# Changes to a minibinder for RNA 2',3'-cyclic phosphodiesterase

The target was RNA 2',3'-cyclic phosphodiesterase from Eubacteriales.

Target sequence: MRVFFAIELEEEIKDYLFSMQQKLRKICNGGNFTHKDNFHLTLRFMGEQSEEQLLSLKNALTAAASEAQSFELRLWGLGAFNKGSKKIIWTGLEKSKELQGLYQSLETALEQEGYPREERSYSPHITLARETRLESGFLETGIIPVERLSVRVASISLMESARVNNRLCYQAVHKEAFRF

Starting binder sequence: QSEEEVLDAKIEIIYEYAQRNFGPDKLEKFEKMYDAFYKAKNYEDKRAIIKRIIRKFFKYDDGGNSVFYRSSQ

Structure prediction before any mutation:
């Protein structure tokens, strides 16, 4: 089972991201645009995991969630990762001590379950498109604004990545709400 | 979508931004280049006009709020 930890997004946020993505579609050449139902904020990719390993991941999810309190994030800007001649385009989040704390609690809980910590810095983002082309200089201008919509974070989920009817679908296999 | 349709989408997105954010004098200067874009005869001339617009109006934040963009590996 291919899995990852994520914060799921409310429909209002997904609706907004979809509308902004439609603007990007008009100015990008080709690419794979994230299906509206699949918009999410990743905490940690785990890749392929066995049924036995899922028990350890659920333990980590519960432990991290028990240490967290609800908080709000705000959408912030557009960015890209370059992959050769193609790009991954994403929207960012304003810096958040609460999000960084949640990420660190999850990393600690995973380490207690025998998973090595991620060494790279956590760069929170919501992917809008992959494998696309967009000339440099356009996004850097800030011509396409992102509204600083509030994203309520009150839970974390363990998500399965699977194909259903030949479409990539993300579905929560376990979810933990924060106490407060 | 064709390469020319992509350029048309770019100029219209820039125009929306300009209408919201440029003062009258700056908007008038932009609109002359907007008109030149649609008068251009080929893809390369249109593409060049967009590059000149970006260089002239957007290379530098003139006290507005730039949206943060980051290239990474």
């Amino acid at each position: 089972m291919r899995v990852f930890f994520a914060i799921e997004l409310e429909e209002e946020i997904k609706d907004y991201l979809f509308s902004m993505q439609q603007k990007l579609r008009k100015i990008c050449n080709g690419g794979n645009f994230t299906h509206k139902d699949n918009f999410h904020l990743t905490l940690r990719f785990m890749g392929e995991q066995s049924e036995e390993q899922l028990l350890s991941l659920k333990n980590a999810l519960t432990a991290a969630a028990s240490e967290a309190q609800s908080f709000e994030l705000r959408l912030w800007g557009l960015g890209a990762f370059n992959k050769g001649s193609k790009k991954i385009i994403w929207t960012g989040l304003e810096k958040s001590k609460e999000l960084q704390g949640l990420y660190q609690s999850l990393e600690t809980a995973l380490e207690q379950e025998g998973y090595p910590r991620e060494e790279r810095s956590y760069s929170p983002h919501i992917t809008l498109a992959r494998e696309t082309r967009l000339e440099s200089g356009f996004l850097e201008t800030g011509i396409i604004p992102v509204e600083r919509l509030s994203v309520r974070v009150a839970s974390i989920s363990l998500m399965e990545s699977a194909r259903v009817n030949n479409r990539l679908c993300y579905q929560a296999v376990h979810k933990e709400a924060f106490r407060f | 979508q064709s390469e020319e349709e992509v350029l048309d989408a770019k100029i219209e997105i820039i125009y929306e931004y300009a209408q919201r954010n440029f003062g009258p004098d700056k908007l008038e200067k932009f609109e002359k280049m907007y008109d030149a874009f649609y008068k251009a005869k080929n893809y390369e001339d249109k593409r060049a006009i967009i590059k000149r617009i970006i260089r002239k109006f957007f290379k530098y934040d003139d006290g507005g709020n730039s949206v943060f963009y980051r290239s990474s590996q």

Every structure and outcome here came from computed predictions, and no affinity was measured.

## F58S

The first candidate changed Phe58, in the binder's third helix, whose ring lay against the target's Thr141 and Ile143. The predicted effect was neutral, and the starting design remained the parent sequence.

Serine only grazed target Gly137 and Thr141. The binder shifted, losing the salt bridge from its Arg47 to target Glu135, while its Ile54 gained contact with Glu135 and Gly137. This rearrangement may have compensated for the missing ring.

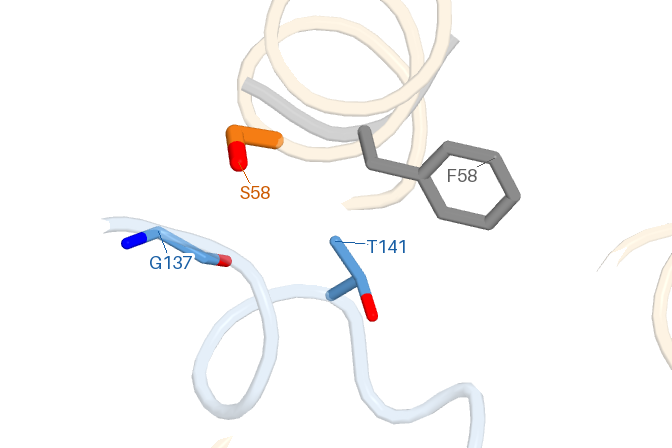
F58S near target Gly137 and Thr141, with the old binder overlaid on the new pose, the old side chain in gray, the new one in orange and target residues in blue. Here and below, any dashes link polar atoms that lie close in one sampled model; the text follows the consensus of the predictions, so the two can differ.

## E3K

Glu3, in the binder's first helix, had no consistent contact with the target. The calculation was indifferent to reversing its charge, and the change was dropped. Lysine found no steady partner either, which probably explained why the charge mattered so little.

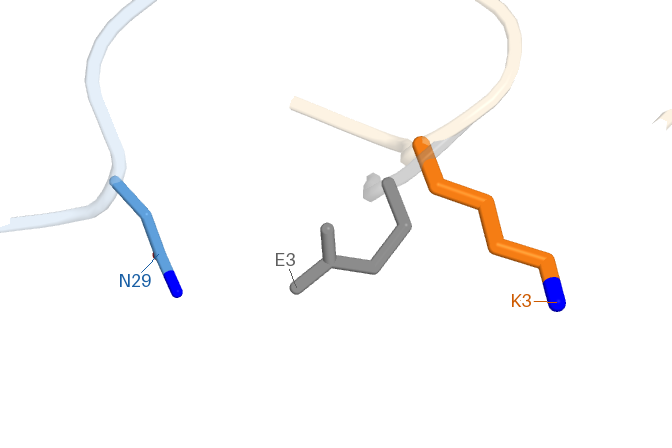
E3K with target Asn29.

## I13M

Ile13, also in the first helix, only brushed the target's Lys23, Ile27, Phe138, Ile143 and Ile144. Methionine was favored by the calculation, and this candidate became the parent sequence.

Met13 packed against target Ile27, Ile143 and Ile144. Its longer, unbranched side chain probably reached into a hydrophobic patch that isoleucine could only skim. Binder Ile54 also gained contact with target Phe138, although the Arg47 salt bridge was lost.

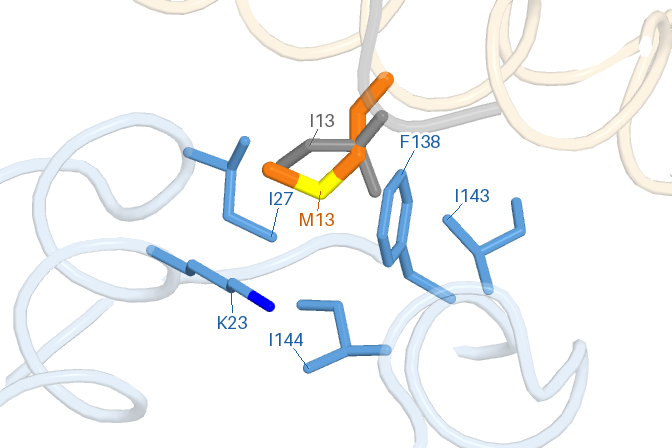
I13M among target Lys23, Ile27, Phe138, Ile143 and Ile144.

## E3A and F68N

Binder Glu3 now lightly touched target Asn29, while Phe68, in the binder's strand, rested on target Trp76, Gly77 and Trp90. Changing both made little predicted difference, so the parent sequence was kept.

Ala3 still grazed Asn29, Asn68 had no steady contact, and the pose moved. The aromatic packing at position 68 therefore seemed dispensable, at least in this pairing.

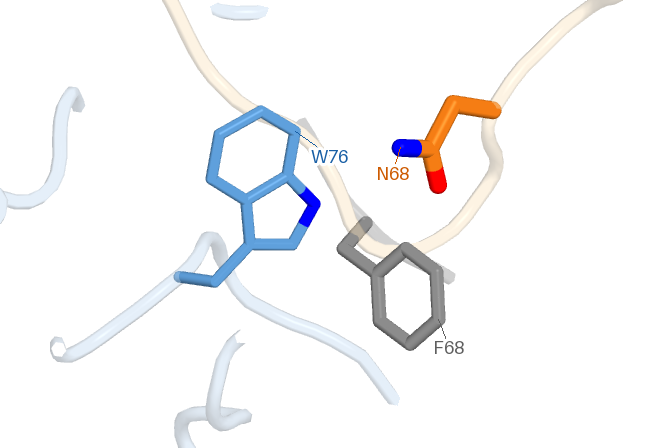
F68N near target Trp76, with the old binder superimposed on the new pose.

## M13I and N65S

This candidate restored isoleucine in place of the binder's Met13, which contacted three target isoleucines, and changed loop residue Asn65, which skimmed target Glu140. The predicted effect was negative, and the parent sequence stayed.

Ile13 again made only glancing contacts. Ser65 formed a backbone hydrogen bond to target Asn82, and the pose shifted. Given the earlier I13M result, losing methionine's reach was the likely cost, though a contribution from N65S could not be excluded.

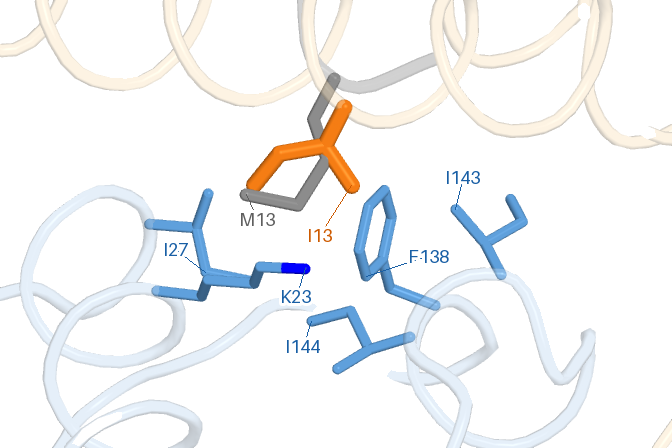
M13I among target Lys23, Ile27, Phe138, Ile143 and Ile144.

## E3Y

Binder Glu3, at the fringe of target Asn29, was replaced by a large aromatic residue. The calculation showed no clear preference, and the change was not retained.

Tyr3 packed on Asn29 and the binder moved. Its Arg47 gained a salt bridge to target Glu135 as its Lys10 lost one, so gains and losses may have canceled.

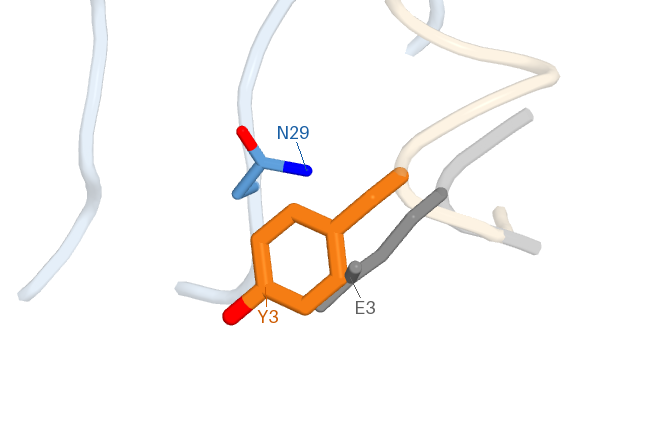
E3Y beside target Asn29.

## I54A and F68L

Ile54, in the binder's third helix, contacted target Phe138, and binder Phe68 lay on target Trp76, Gly77 and Trp90. Shrinking both was strongly disfavored by the calculation, and neither change was kept.

The binder could no longer be placed with confidence, so there were no new contacts to interpret. Because asparagine had been tolerated at position 68, suspicion fell on I54A, which might have left a cavity beside Phe138. Neither change was tested alone, however.

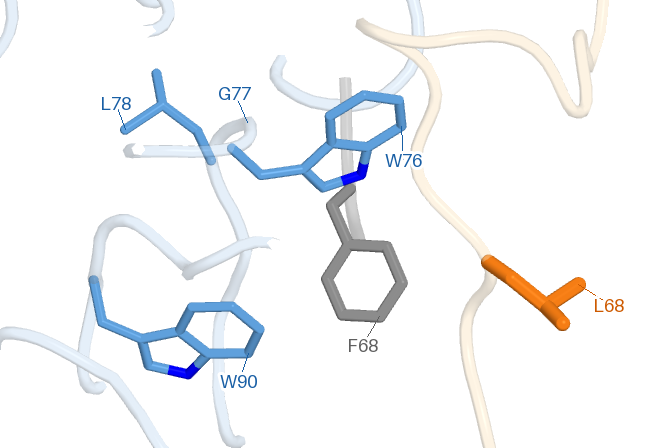
F68L with target Trp76, Gly77, Leu78 and Trp90, the variant overlaid on the earlier design's pose.

## F58Y and F68W

Two binder rings were enlarged: Phe58, against target Thr141 and Ile143, and Phe68, against target Trp76, Gly77 and Trp90. The pair had a negative predicted effect and was discarded.

Tyr58 kept the same partners, whereas Trp68 only brushed target Leu78, Gly79, Ala80 and Trp90. The bulky indole may have fitted poorly, or the tyrosine hydroxyl may have been unwelcome near Ile143. This candidate could not separate the two.

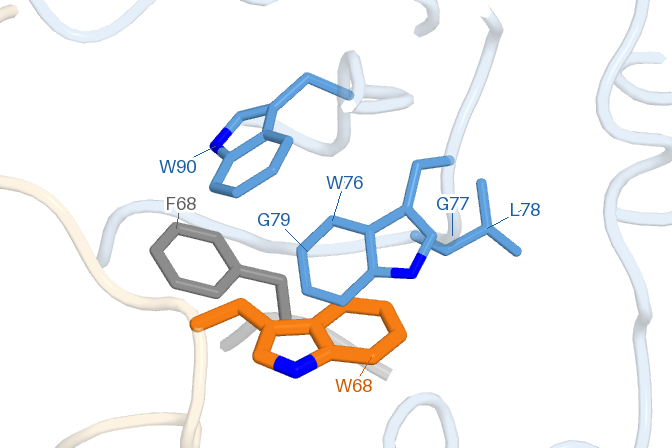
F68W near target Trp76, Gly77, Leu78, Gly79 and Trp90, with the old binder overlaid on the new pose.

## F68Y

Here a hydroxyl was added to binder Phe68, the ring lying on target Trp76, Gly77 and Trp90. The prediction was essentially unchanged, and the parent sequence kept phenylalanine.

Tyr68 made only light contact with target Trp90 and Glu140. As with asparagine, giving up close packing here appeared to cost little.

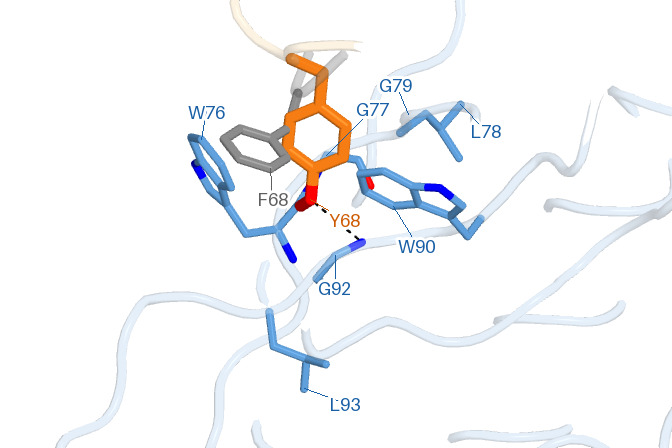
F68Y with target residues including Trp76, Gly77, Leu78 and Trp90.

## V67N and R70V

Val67, in a binder loop, contacted target Glu140, and Arg70, in the binder's strand, grazed target Ser123. Together the changes were neutral in the calculation and were not carried forward.

Asn67 packed on target Phe81 and hydrogen-bonded to the backbone of Asn82. Val70 formed a backbone-to-backbone hydrogen bond with target Leu78 and contacted Leu139 and Glu140. This segment seemed able to trade one set of partners for another without a net gain.

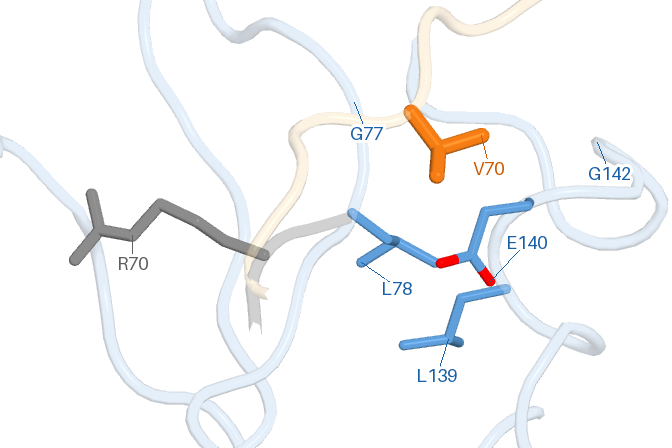
R70V near target Gly77, Leu78, Leu139, Glu140 and Gly142, with the old binder superimposed on the new pose.

## F58L

The binder's Phe58, still against target Thr141 and Ile143, was changed to leucine. The predicted effect was positive, and Leu58 joined Met13 in the new parent sequence.

Leucine kept both partners, added target Gly137 and made a backbone hydrogen bond to Thr141. Binder Tyr17 also gained packing and a hydrogen bond with Thr141. A compact hydrophobic side chain probably let the helix settle more closely than a ring did, while preserving the packing that serine had given up.

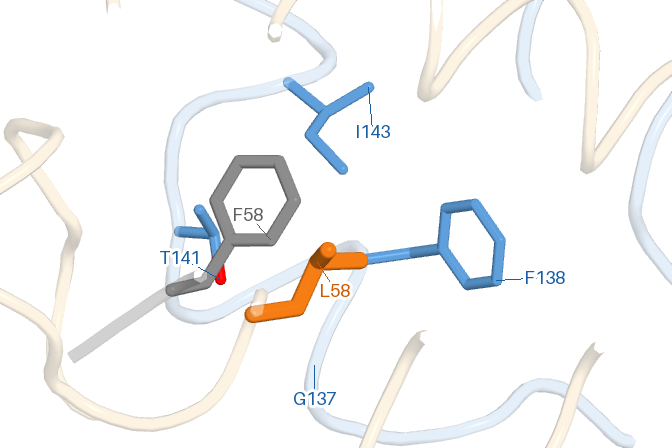
F58L among target Gly137, Phe138, Thr141 and Ile143.

## K10M

Lys10, in the binder's first helix, lay along target Ile27 and Phe138 and formed a salt bridge with Glu135. The calculation disfavored methionine, so lysine stayed.

Met10 touched all three residues but could not pair with the charge of Glu135. Binder Arg47 took up a salt bridge there, while Tyr17 lost its contacts with target Thr141 and Gly142. Lysine probably suited this site because it offered both a hydrocarbon stem and a positive tip.

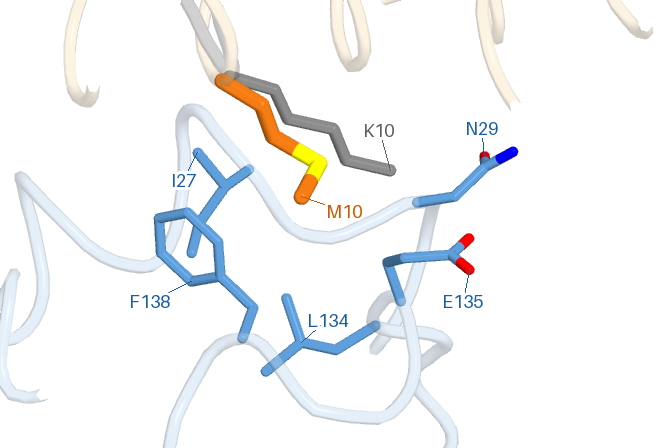
K10M with target Ile27, Asn29, Leu134, Glu135 and Phe138.

## I54L and S66G

Binder Ile54 packed against target Glu135 and Phe138, while loop residue Ser66 had no steady partner. Neither favored nor disfavored by the calculation, this candidate left the parent sequence in place.

Leu54 retained both contacts and added target Gly137, and Gly66 made no lasting contact. Leucine's similar size and hydrophobicity probably allowed it to fill the same space.

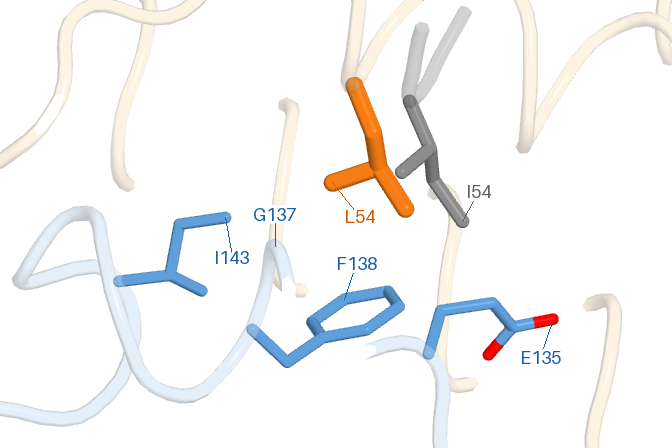
I54L among target Glu135, Gly137, Phe138 and Ile143.

## D61K

Asp61, in the binder's third helix, made no consistent target contact. Reversing its charge had a negligible predicted effect, and the change was set aside. Lys61 only brushed target Glu140, apparently too loosely to benefit from the opposite charge.

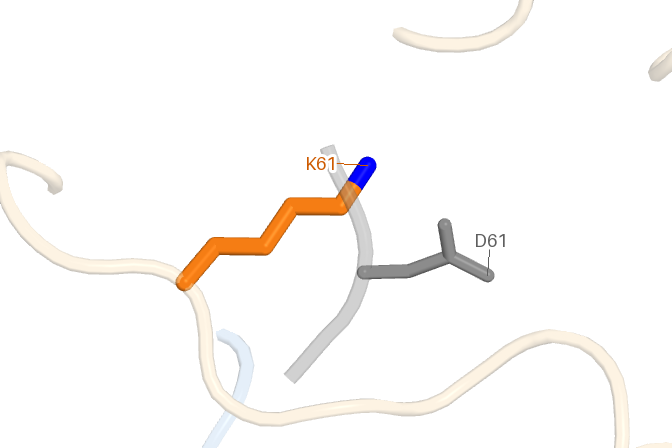
D61K with the old binder overlaid on the new pose and no target residue near enough to be drawn.

## G23V and D61K

This candidate paired the same change at Asp61 with one at Gly23, in a binder loop. Neither original residue had a steady target contact. The predicted effect was strongly positive, and both changes entered the parent sequence.

Val23 made no steady contact, while Lys61 now packed on target Thr141. Binder Arg47 regained its salt bridge to target Glu135 and binder Ile14 returned to target Ile143, although Tyr17 lost its contacts with Thr141 and Gly142. Since D61K alone had been neutral, the gain seemed to require G23V, either by itself or in combination. Valine may have restricted a flexible loop, but the contacts did not explain so large an effect.

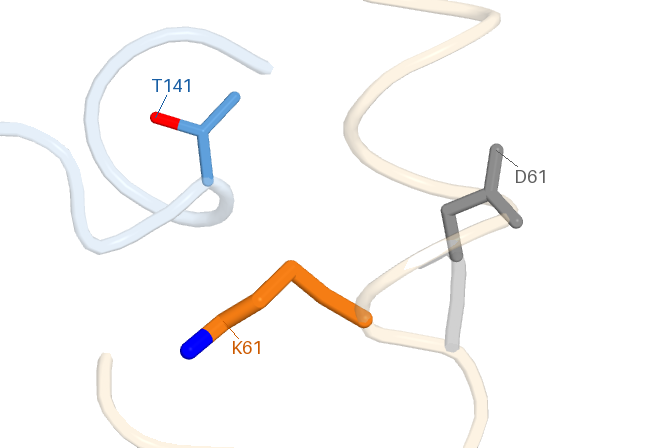
D61K beside target Thr141.

## The final design and the target's preferences

The last candidate was the best overall. It carried I13M, G23V, F58L and D61K, had a confidently predicted interface, and was strongly favored over the starting design by the calculation.

Final binder sequence: QSEEEVLDAKIEMIYEYAQRNFVPDKLEKFEKMYDAFYKAKNYEDKRAIIKRIIRKFLKYKDGGNSVFYRSSQ

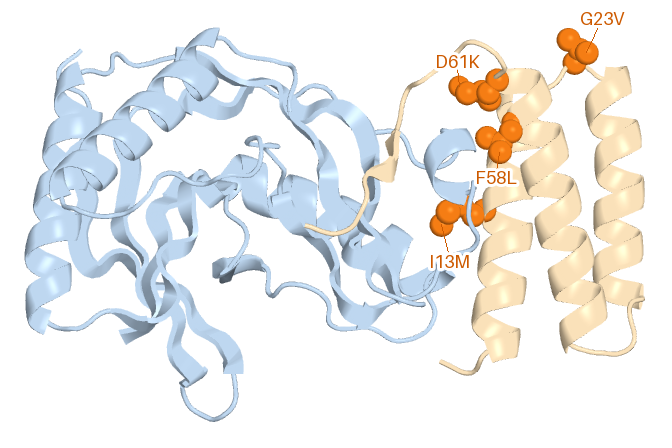
The final complex, with the target in pale blue, the binder in pale orange and side chains that differ from the start as orange spheres.

The predictions favored covering the target's hydrophobic patch of Ile27, Phe138, Ile143 and Ile144 with the binder's first and third helices. They preferred a long, flexible methionine at binder position 13 and a compact leucine at 58, against target Gly137 and Thr141. Position 54, beside target Phe138, accepted isoleucine or leucine. At the patch's edge, they favored lysine at position 10, which shared target Glu135 with binder Arg47. Val23 and Lys61 were favored as a pair, whereas binder positions 3, 67 and 70 tolerated the changes tried, and 68 accepted asparagine or tyrosine.

The predictions argued against removing the charge at position 10 and against returning to isoleucine at 13. They also disfavored shrinking positions 54 and 68 together, or enlarging the rings at 58 and 68 together.